Binder replacements against a bacterial HepT-like protein

The target is a bacterial HepT-like domain-containing protein, possibly just one domain of it. Its binding site spans helices and neighbouring loops, mixing hydrophobic side chains with charged ones, many of them acidic.

Target sequence: MISAYLNLVTRIHQELRELERVVARAERAIQAARERPEDQDLYIDSAALNLHDFYAGLERIFQQIGSTVDGHIPTGHNWHRELLQQMQSDLPDLRPPVLSTEVTNVLDEFLRFRHVLRNVYAFQFDPERIARLVNQLRPTWAKIQTELTTFASFLEQVGK

Starting minibinder, 81 residues: SVEEDKEEILEVMRENGFTEDDAKEMRAALDADNDQTIFNIKAILVNLLEKYGPEAVPGLKKVAKALRKYFRKRGKVFGSQ

Structure prediction before any mutation:
Amino acid sequence: MISAYLNLVTRIHQELRELERVVARAERAIQAARERPEDQDLYIDSAALNLHDFYAGLERIFQQIGSTVDGHIPTGHNWHRELLQQMQSDLPDLRPPVLSTEVTNVLDEFLRFRHVLRNVYAFQFDPERIARLVNQLRPTWAKIQTELTTFASFLEQVGK
Amino acid sequence: SVEEDKEEILEVMRENGFTEDDAKEMRAALDADNDQTIFNIKAILVNLLEKYGPEAVPGLKKVAKALRKYFRKRGKVFGSQ
Repeated sequence: MISAYLNLVTRIHQELRELERVVARAERAIQAARERPEDQDLYIDSAALNLHDFYAGLERIFQQIGSTVDGHIPTGHNWHRELLQQMQSDLPDLRPPVLSTEVTNVLDEFLRFRHVLRNVYAFQFDPERIARLVNQLRPTWAKIQTELTTFASFLEQVGK
Repeated sequence: SVEEDKEEILEVMRENGFTEDDAKEMRAALDADNDQTIFNIKAILVNLLEKYGPEAVPGLKKVAKALRKYFRKRGKVFGSQ
């Protein structure tokens, strides 16, 4: 419904503000790990959990778009990846793609990392992998902010 | 025993300046004993680092050491060795 679209716009902007804090925390954690190598286990864990929270926060947005706009959220054991793919899809007569192919390709790596963290307590900790993901985080986040803000503008126009 | 091992972790928390509410949250995570337990405990430690800041690091390292011992006795890996 139209008012549901305007409520979704508000929720998207709220989540974008929280995601900026998550990105900043991940960056600070990697910097702290570098500056205090004797404490790096704690700071690598902090970076890893903020990388998880980054994808989880985005996925909350995707779920709300799926339910509010698309009328569909994937189910089954592969639903996380299917939901990401759904955000890339053009749904004629309904909405444009939410995310570019470029962004969804990069987000697949963050999703794979999330699975590692949640699965079989294998939450280790190659510090170089964590640092590489954090290095990708800010540039990817900048593209996501632009694309989600553009999509929010689409929703706002339709919701008028 | 398992109960004594859990209480040892909580006592390390109390000795290192964490509140009874902090210890209660850790106890609940240990008691849940499921496939998400280690993830949830790591999240608790990260949240305590955020709550108390860098001054908590020495205490958090002692708690992490106690947790590593607890999980090793049960054939599980907790963080980096």

The binder approaches through its third and fourth helices. Helix 3 lies across target residues including Asp45, Leu49 and Phe123, while helix 4 meets target Glu38, Asp39 and Leu42. Every structure here is a prediction, and all binding outcomes are inferred from those structures without measurement. Each variant is built from and compared with the baseline, meaning the best design so far. Replacements always refer to the binder.

1. Val46, in binder helix 3, rests against target Asp45, Ser46 and Leu49. What does Val46Glu do? Result: Predicted affinity decreases, and the baseline stays. The glutamate hydrogen-bonds to target Ser46 and Asn50 and still touches Leu49, but no longer packs against Asp45. The new bonds probably fail to repay the cost of partly burying a negative charge near an acidic surface.

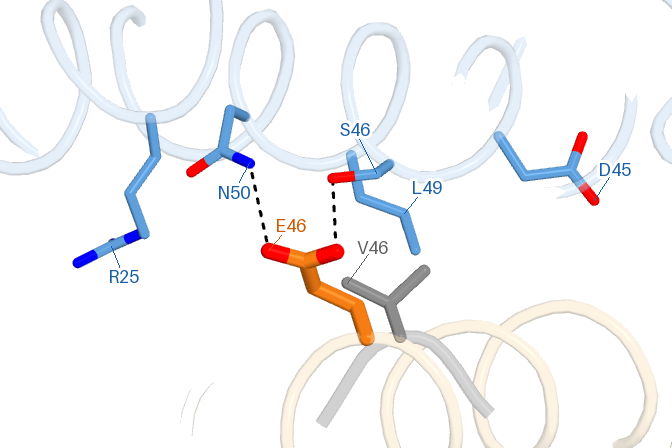
Val46Glu, with the old side chain gray, the new one orange, and target Arg25, Asp45, Ser46, Leu49 and Asn50 blue. Throughout, dashed lines are the polar contacts of just the one model drawn; only those that persist from model to model count as bonds in the text.

2. Binder Leu49, also in helix 3, leans on target Tyr43. How does Leu49Tyr fare? Result: The variant ranks far lower and is dropped. Its placement on the target is too uncertain to describe new contacts. One possibility is that the larger, rigid ring does not fit where leucine does.

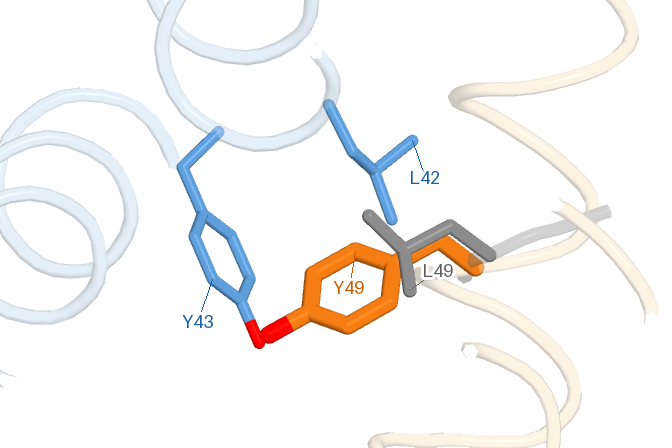
Leu49Tyr beside target Leu42 and Tyr43.

3. Binder Tyr52, in helix 3, has no consistent contact with the target. What follows from Tyr52His? Result: Predicted affinity increases, and His52 joins the baseline. Histidine makes no consistent contact either, so the interface does not explain the gain.

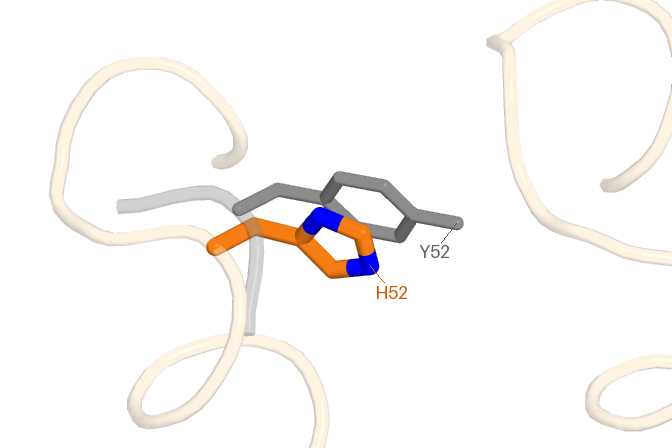
Tyr52His, with no target residue near enough to be drawn.

4. Ala43, in binder helix 3, only grazes target Leu49. What is the effect of Ala43Arg? Result: The replacement is predicted to strengthen binding and is carried forward. Arginine lies against target Leu49 and forms a salt bridge with target Asp53. Its length probably lets it cover the hydrophobic residue while delivering a positive charge to the acid.

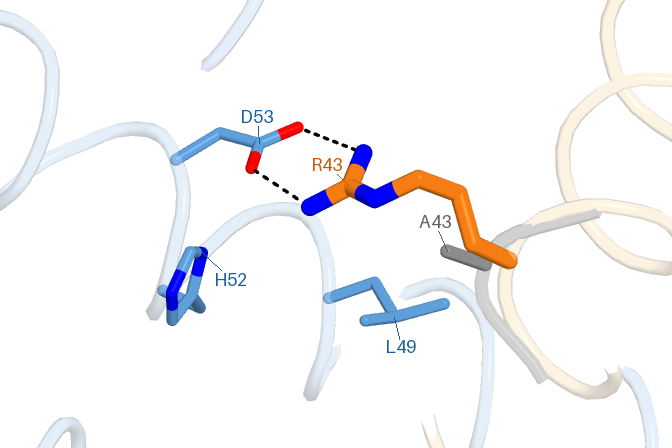
Ala43Arg with target Leu49, His52 and Asp53.

5. Val57, in binder helix 4, touches target Asp39 and Leu42. How does Val57Ile compare? Result: It ranks lower, so valine stays. Isoleucine keeps both contacts and adds target Tyr43, but binder Glu50 loses its hydrogen bonds to target Ser46 and Asn50. The extra bulk may shift the binder enough to cost more than it gains.

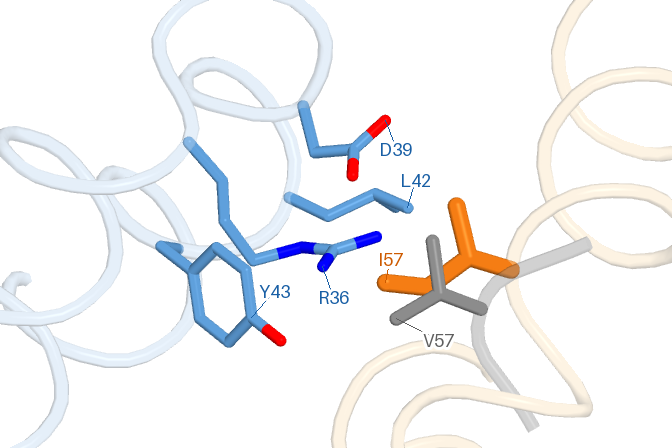
Val57Ile among target Arg36, Asp39, Leu42 and Tyr43.

6. Val77, in a loop near the binder's C terminus, sits against target Gln124. What happens with Val77Thr? Result: Predicted affinity is essentially unchanged, and the baseline keeps valine. Threonine, similar in shape but more polar, has no lasting target contact, which suggests that this contact with Gln124 contributes little.

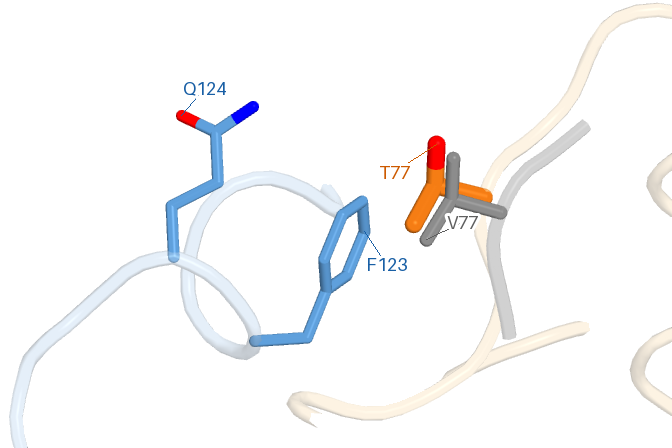
Val77Thr near target Phe123 and Gln124.

7. Binder Ala64, in helix 4, makes no stable target contact, while loop residue Val77 still meets target Gln124. What do Ala64Ser and Val77Ala do together? Result: The variant ranks higher, and both replacements enter the baseline. Ser64 brushes target Leu42, and Ala77 lightly touches target Tyr121, Ala122 and Gln124. A smaller side chain might help the loop settle, but these faint contacts explain little, and neither replacement can be credited alone.

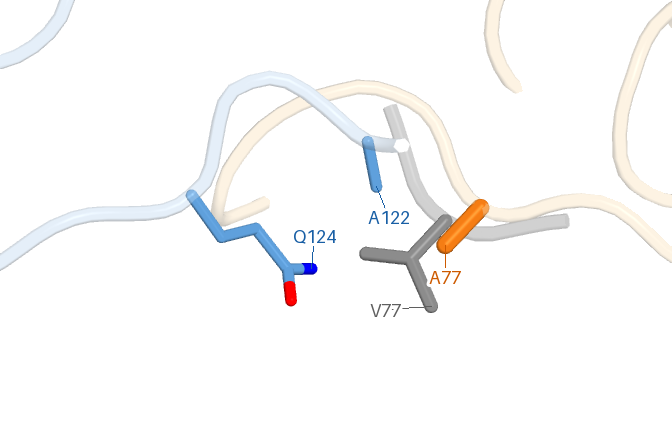
Val77Ala near target Ala122 and Gln124.

8. Binder Arg43, in helix 3, covers target Leu49 and pairs with target Asp53. Where does Arg43Lys rank? Result: Lower than the baseline, which keeps arginine. Lysine preserves the salt bridge but loses the leucine contact in this model. Positive charge alone therefore seems insufficient, and arginine's longer reach and broad, flat tip may fit better.

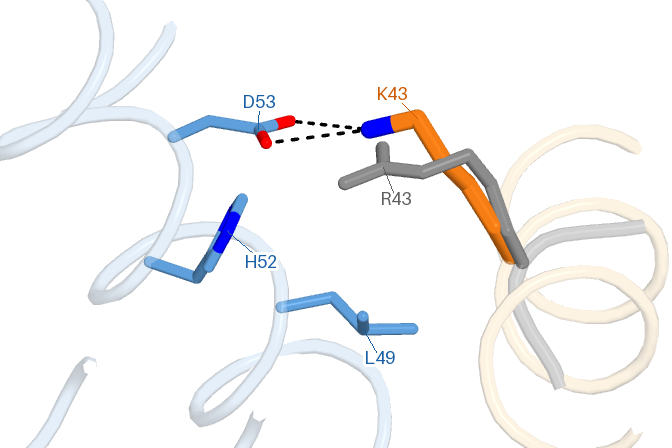
Arg43Lys with target Leu49, His52 and Asp53.

9. Lys42, in binder helix 3, lies against target Asp45 and Phe123 and forms a salt bridge with the aspartate. Binder Leu60, in helix 4, touches target Leu42. What comes of Lys42Ile with Leu60Met? Result: Predicted affinity decreases sharply, and neither is kept. Ile42 retains only target Phe123, while Met60 still meets target Leu42. Elsewhere, binder Val46, Leu49 and Glu50 lose interactions with target Asp45, Leu42 and Arg25, respectively. Losing the lysine's salt bridge is a plausible cause, though methionine may contribute.

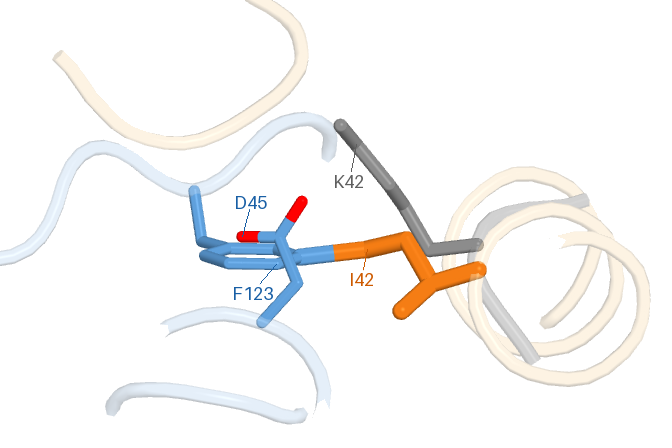
Lys42Ile with target Asp45 and Phe123.

10. Binder Leu49, in helix 3, now contacts target Leu42 and Tyr43. Binder Lys61, in helix 4, hydrogen-bonds to the backbone of target Glu38 and pairs with Asp39. How does Leu49Gly plus Lys61Arg fare? Result: The pair ranks far lower and is discarded. Gly49 has no dependable contact, and Arg61 keeps the salt bridge without the backbone bond. Binder Glu50 also loses its salt bridge and hydrogen bonds. Glycine probably leaves a gap and loosens the helix, although its effect is not isolated.

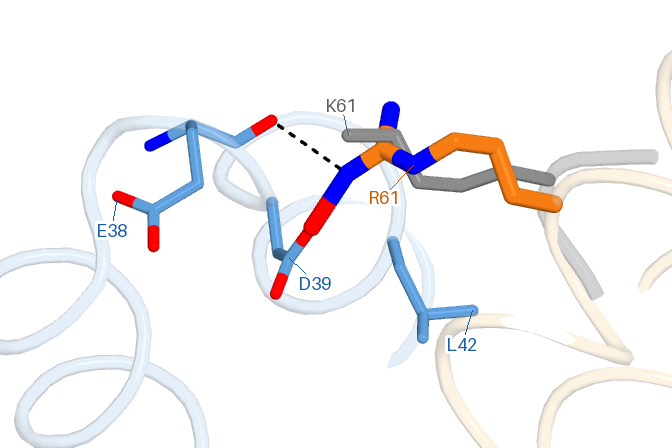
Lys61Arg beside target Glu38, Asp39 and Leu42.

11. In binder helix 3, Ile38 touches target Ala122, and Lys42 engages target Asp45 and Phe123. What is the effect of Ile38Ser with Lys42Asn? Result: The combination is predicted to weaken binding greatly, so the baseline stands. Ser38 holds no regular contact, and Asn42 only skims target Asp45 and Leu49. Binder Ser80 gains hydrogen bonds to target Asp45 and the Asp41 backbone, but binder Glu50 loses its own and Val46 leaves target Asp45. Short, neutral, polar side chains apparently cannot replace the lost packing and charge pairing.

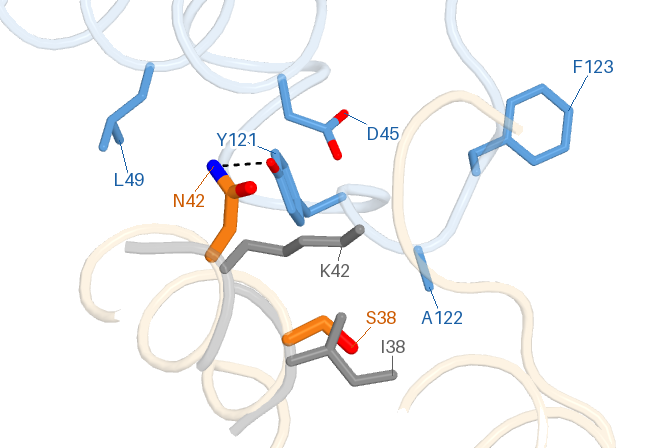
Lys42Asn and Ile38Ser with target Asp45, Leu49, Tyr121, Ala122 and Phe123.

12. On the same helix, binder Ile38 meets target Ala122, and binder Val46 meets target Asp45, Ser46 and Leu49. What do Ile38Met and Val46Ile change? Result: Predicted affinity decreases, and both are set aside. Met38 touches target Tyr121 instead, while Ile46 keeps valine's partners. The contacts give no clear cause, though one or both new shapes may fit less well.

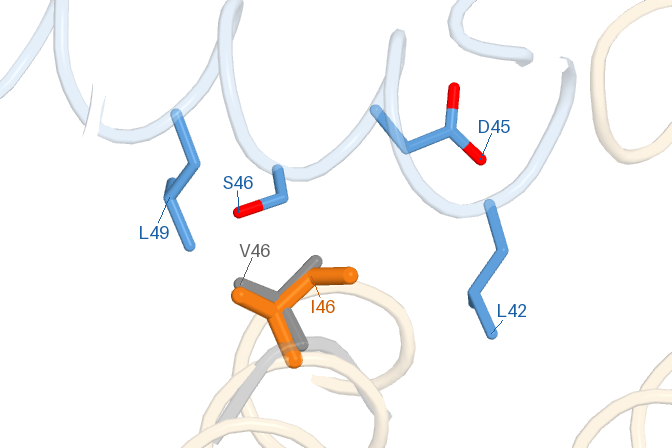
Val46Ile among target Leu42, Asp45, Ser46 and Leu49.

13. Phe39, in binder helix 3, nestles among target Leu49, His52, Leu117 and Arg118. How does Phe39Leu compare? Result: It ranks far lower, and phenylalanine stays. Of those partners, leucine reaches only Leu49. Other contacts shift too: binder Glu50 trades its salt bridge with target Arg25 for one with Arg28, and binder Val46 leaves target Asp45. The broad aromatic ring likely fills a pocket that leucine cannot span.

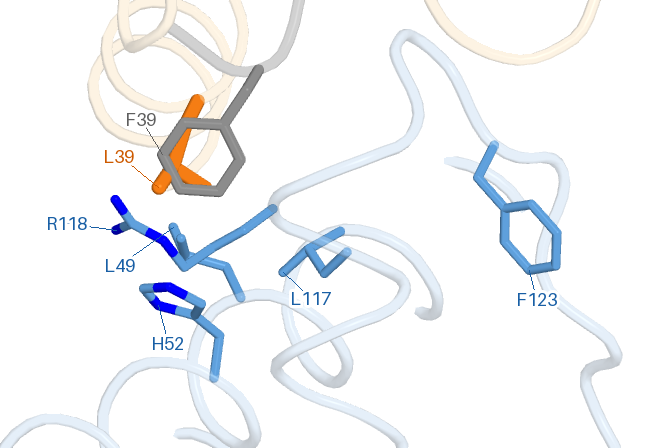
Phe39Leu with target Leu49, His52, Leu117, Arg118 and Phe123.

14. In binder helix 3, Lys42 pairs with target Asp45 and touches Phe123, while Glu50 pairs with target Arg25 and hydrogen-bonds to Ser46 and Asn50. What happens with Lys42Glu and Glu50Asp? Result: Predicted affinity decreases steeply, leaving the baseline as it is. Glu42 still touches target Phe123 but puts a negative charge beside Asp45, and the shorter Asp50 scarcely reaches target Arg25. Binder Ser80 gains contacts, while packing is lost elsewhere. Repulsion and reduced reach probably both matter, in unknown shares.

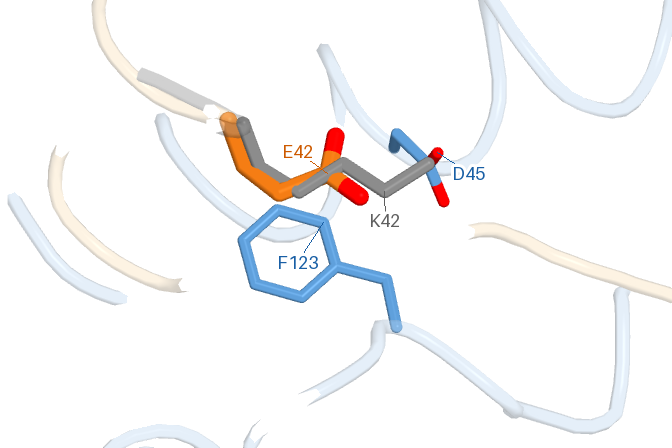
Lys42Glu beside target Asp45 and Phe123.

15. Gln81, at the end of the binder's terminal loop, touches and hydrogen-bonds to target Asp41. What does Gln81Asn do? Result: The variant ranks about level with the baseline and is not adopted. Asparagine gives up Asp41 and merely brushes target Gln124. Chain ends are often mobile, which may explain why that hydrogen bond counts for little.

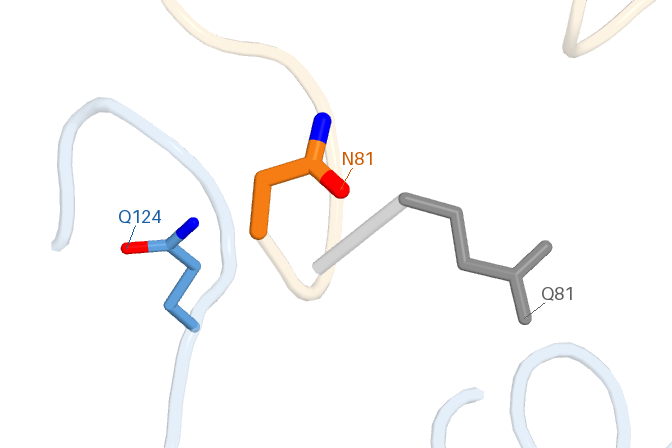
Gln81Asn near target Gln124, with the old binder superimposed on the new pose.

16. Binder Arg43, in helix 3, contacts target Leu49 and Asp53. The backbone of binder loop residue Gly79 hydrogen-bonds to target Gln124 and the Ala122 backbone. What follows from Arg43Lys with Gly79Phe? Result: The pair is predicted to weaken binding substantially and is dropped. Lys43 keeps both partners this time, but Phe79 loses the backbone bonds and only grazes target Tyr121. Binder Ile38 and Lys76 also lose their packing against that target loop. Since Arg43Lys alone costs less, Gly79Phe probably adds to the loss by preventing a close backbone approach.

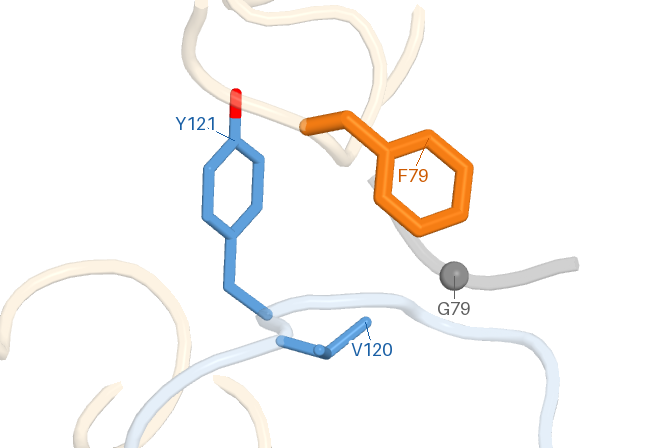
Gly79Phe near target Val120 and Tyr121, with the old binder superimposed on the new pose.

17. In binder helix 3, Ile38 touches target Ala122, and Phe39 contacts target Leu49, His52, Leu117 and Arg118. Where does Ile38Leu plus Phe39Val rank? Result: Far lower, so neither is retained. Leu38 just brushes target Tyr121, Val39 meets only target Phe123, and binder Gln36 loses its hydrogen bond to target Arg118. Emptying the aromatic pocket is the likely main cause, given Phe39Leu, although Ile38Leu may contribute.

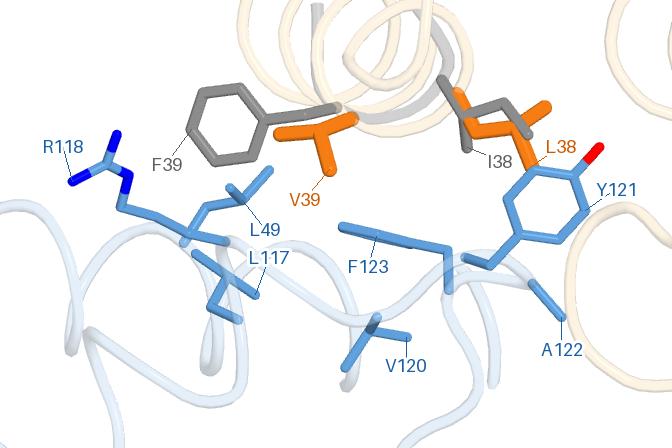
Phe39Val and Ile38Leu with target residues including Leu49, Leu117, Arg118, Tyr121 and Phe123.

18. Binder Arg43 links helix 3 to target Leu49 and Asp53, and binder Gly79 links the loop backbone to target Ala122 and Gln124. What do Arg43Asn and Gly79Phe do together? Result: Predicted affinity decreases greatly, and the baseline holds. Asn43 touches target Leu49 without a salt bridge, and Phe79 rests on target Gln124 without the backbone bonds. Binder Leu49 and Glu50 also lose contacts. Both replacements remove polar links, so either or both could account for the decline.

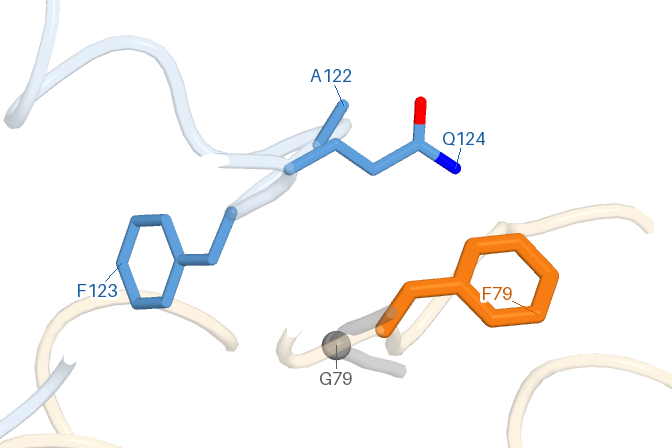
Gly79Phe with target Ala122, Phe123 and Gln124.

The best design carries Ala43Arg, Tyr52His, Ala64Ser and Val77Ala. It ranks far higher than the start, and its interface is predicted with confidence.

Final sequence: SVEEDKEEILEVMRENGFTEDDAKEMRAALDADNDQTIFNIKRILVNLLEKHGPEAVPGLKKVSKALRKYFRKRGKAFGSQ

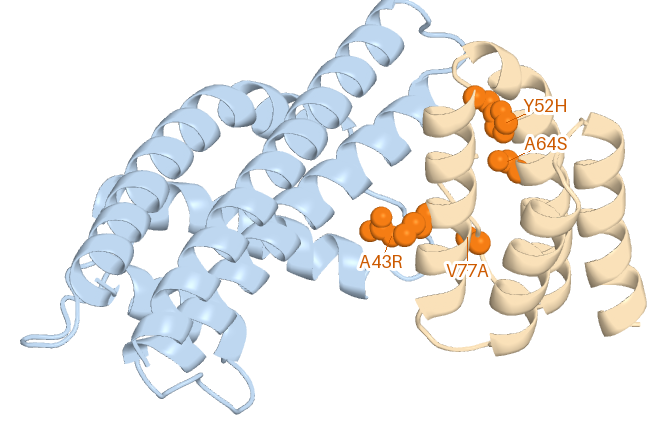
The whole final complex, with the target pale blue, the binder pale orange and the side chains that differ from the start as orange spheres.

The predictions favor a binder whose helix 3 combines close hydrophobic fit with matched charges. They prefer an aromatic Phe39 in the pocket formed by target Leu49, His52, Leu117 and Arg118. Long charged side chains follow along the helix: Lys42 for target Asp45, Arg43 for target Asp53 and Leu49, and Glu50 for target Arg25, Ser46 and Asn50. Aliphatic binder residues Ile38, Val46, Leu49, Val57 and Leu60 supply packing. At the edges, binder Lys61 meets target Glu38 and Asp39, and Gly79 bonds through its backbone to target Ala122 and Gln124. Support is most direct at binder positions 39, 43, 46, 49 and 57, since the others change only in pairs. His52 and the Ser64 and Ala77 pair are also favored, for reasons the contacts leave open.

The predictions disfavor smaller side chains at binder position 39, acidic ones at 42 or 46 near target Asp45, loss of positive charge at 42 or 43, and added bulk at 49, 57 or 79. They also caution against valuing a new contact by itself, since variants that gain one often give up something more useful.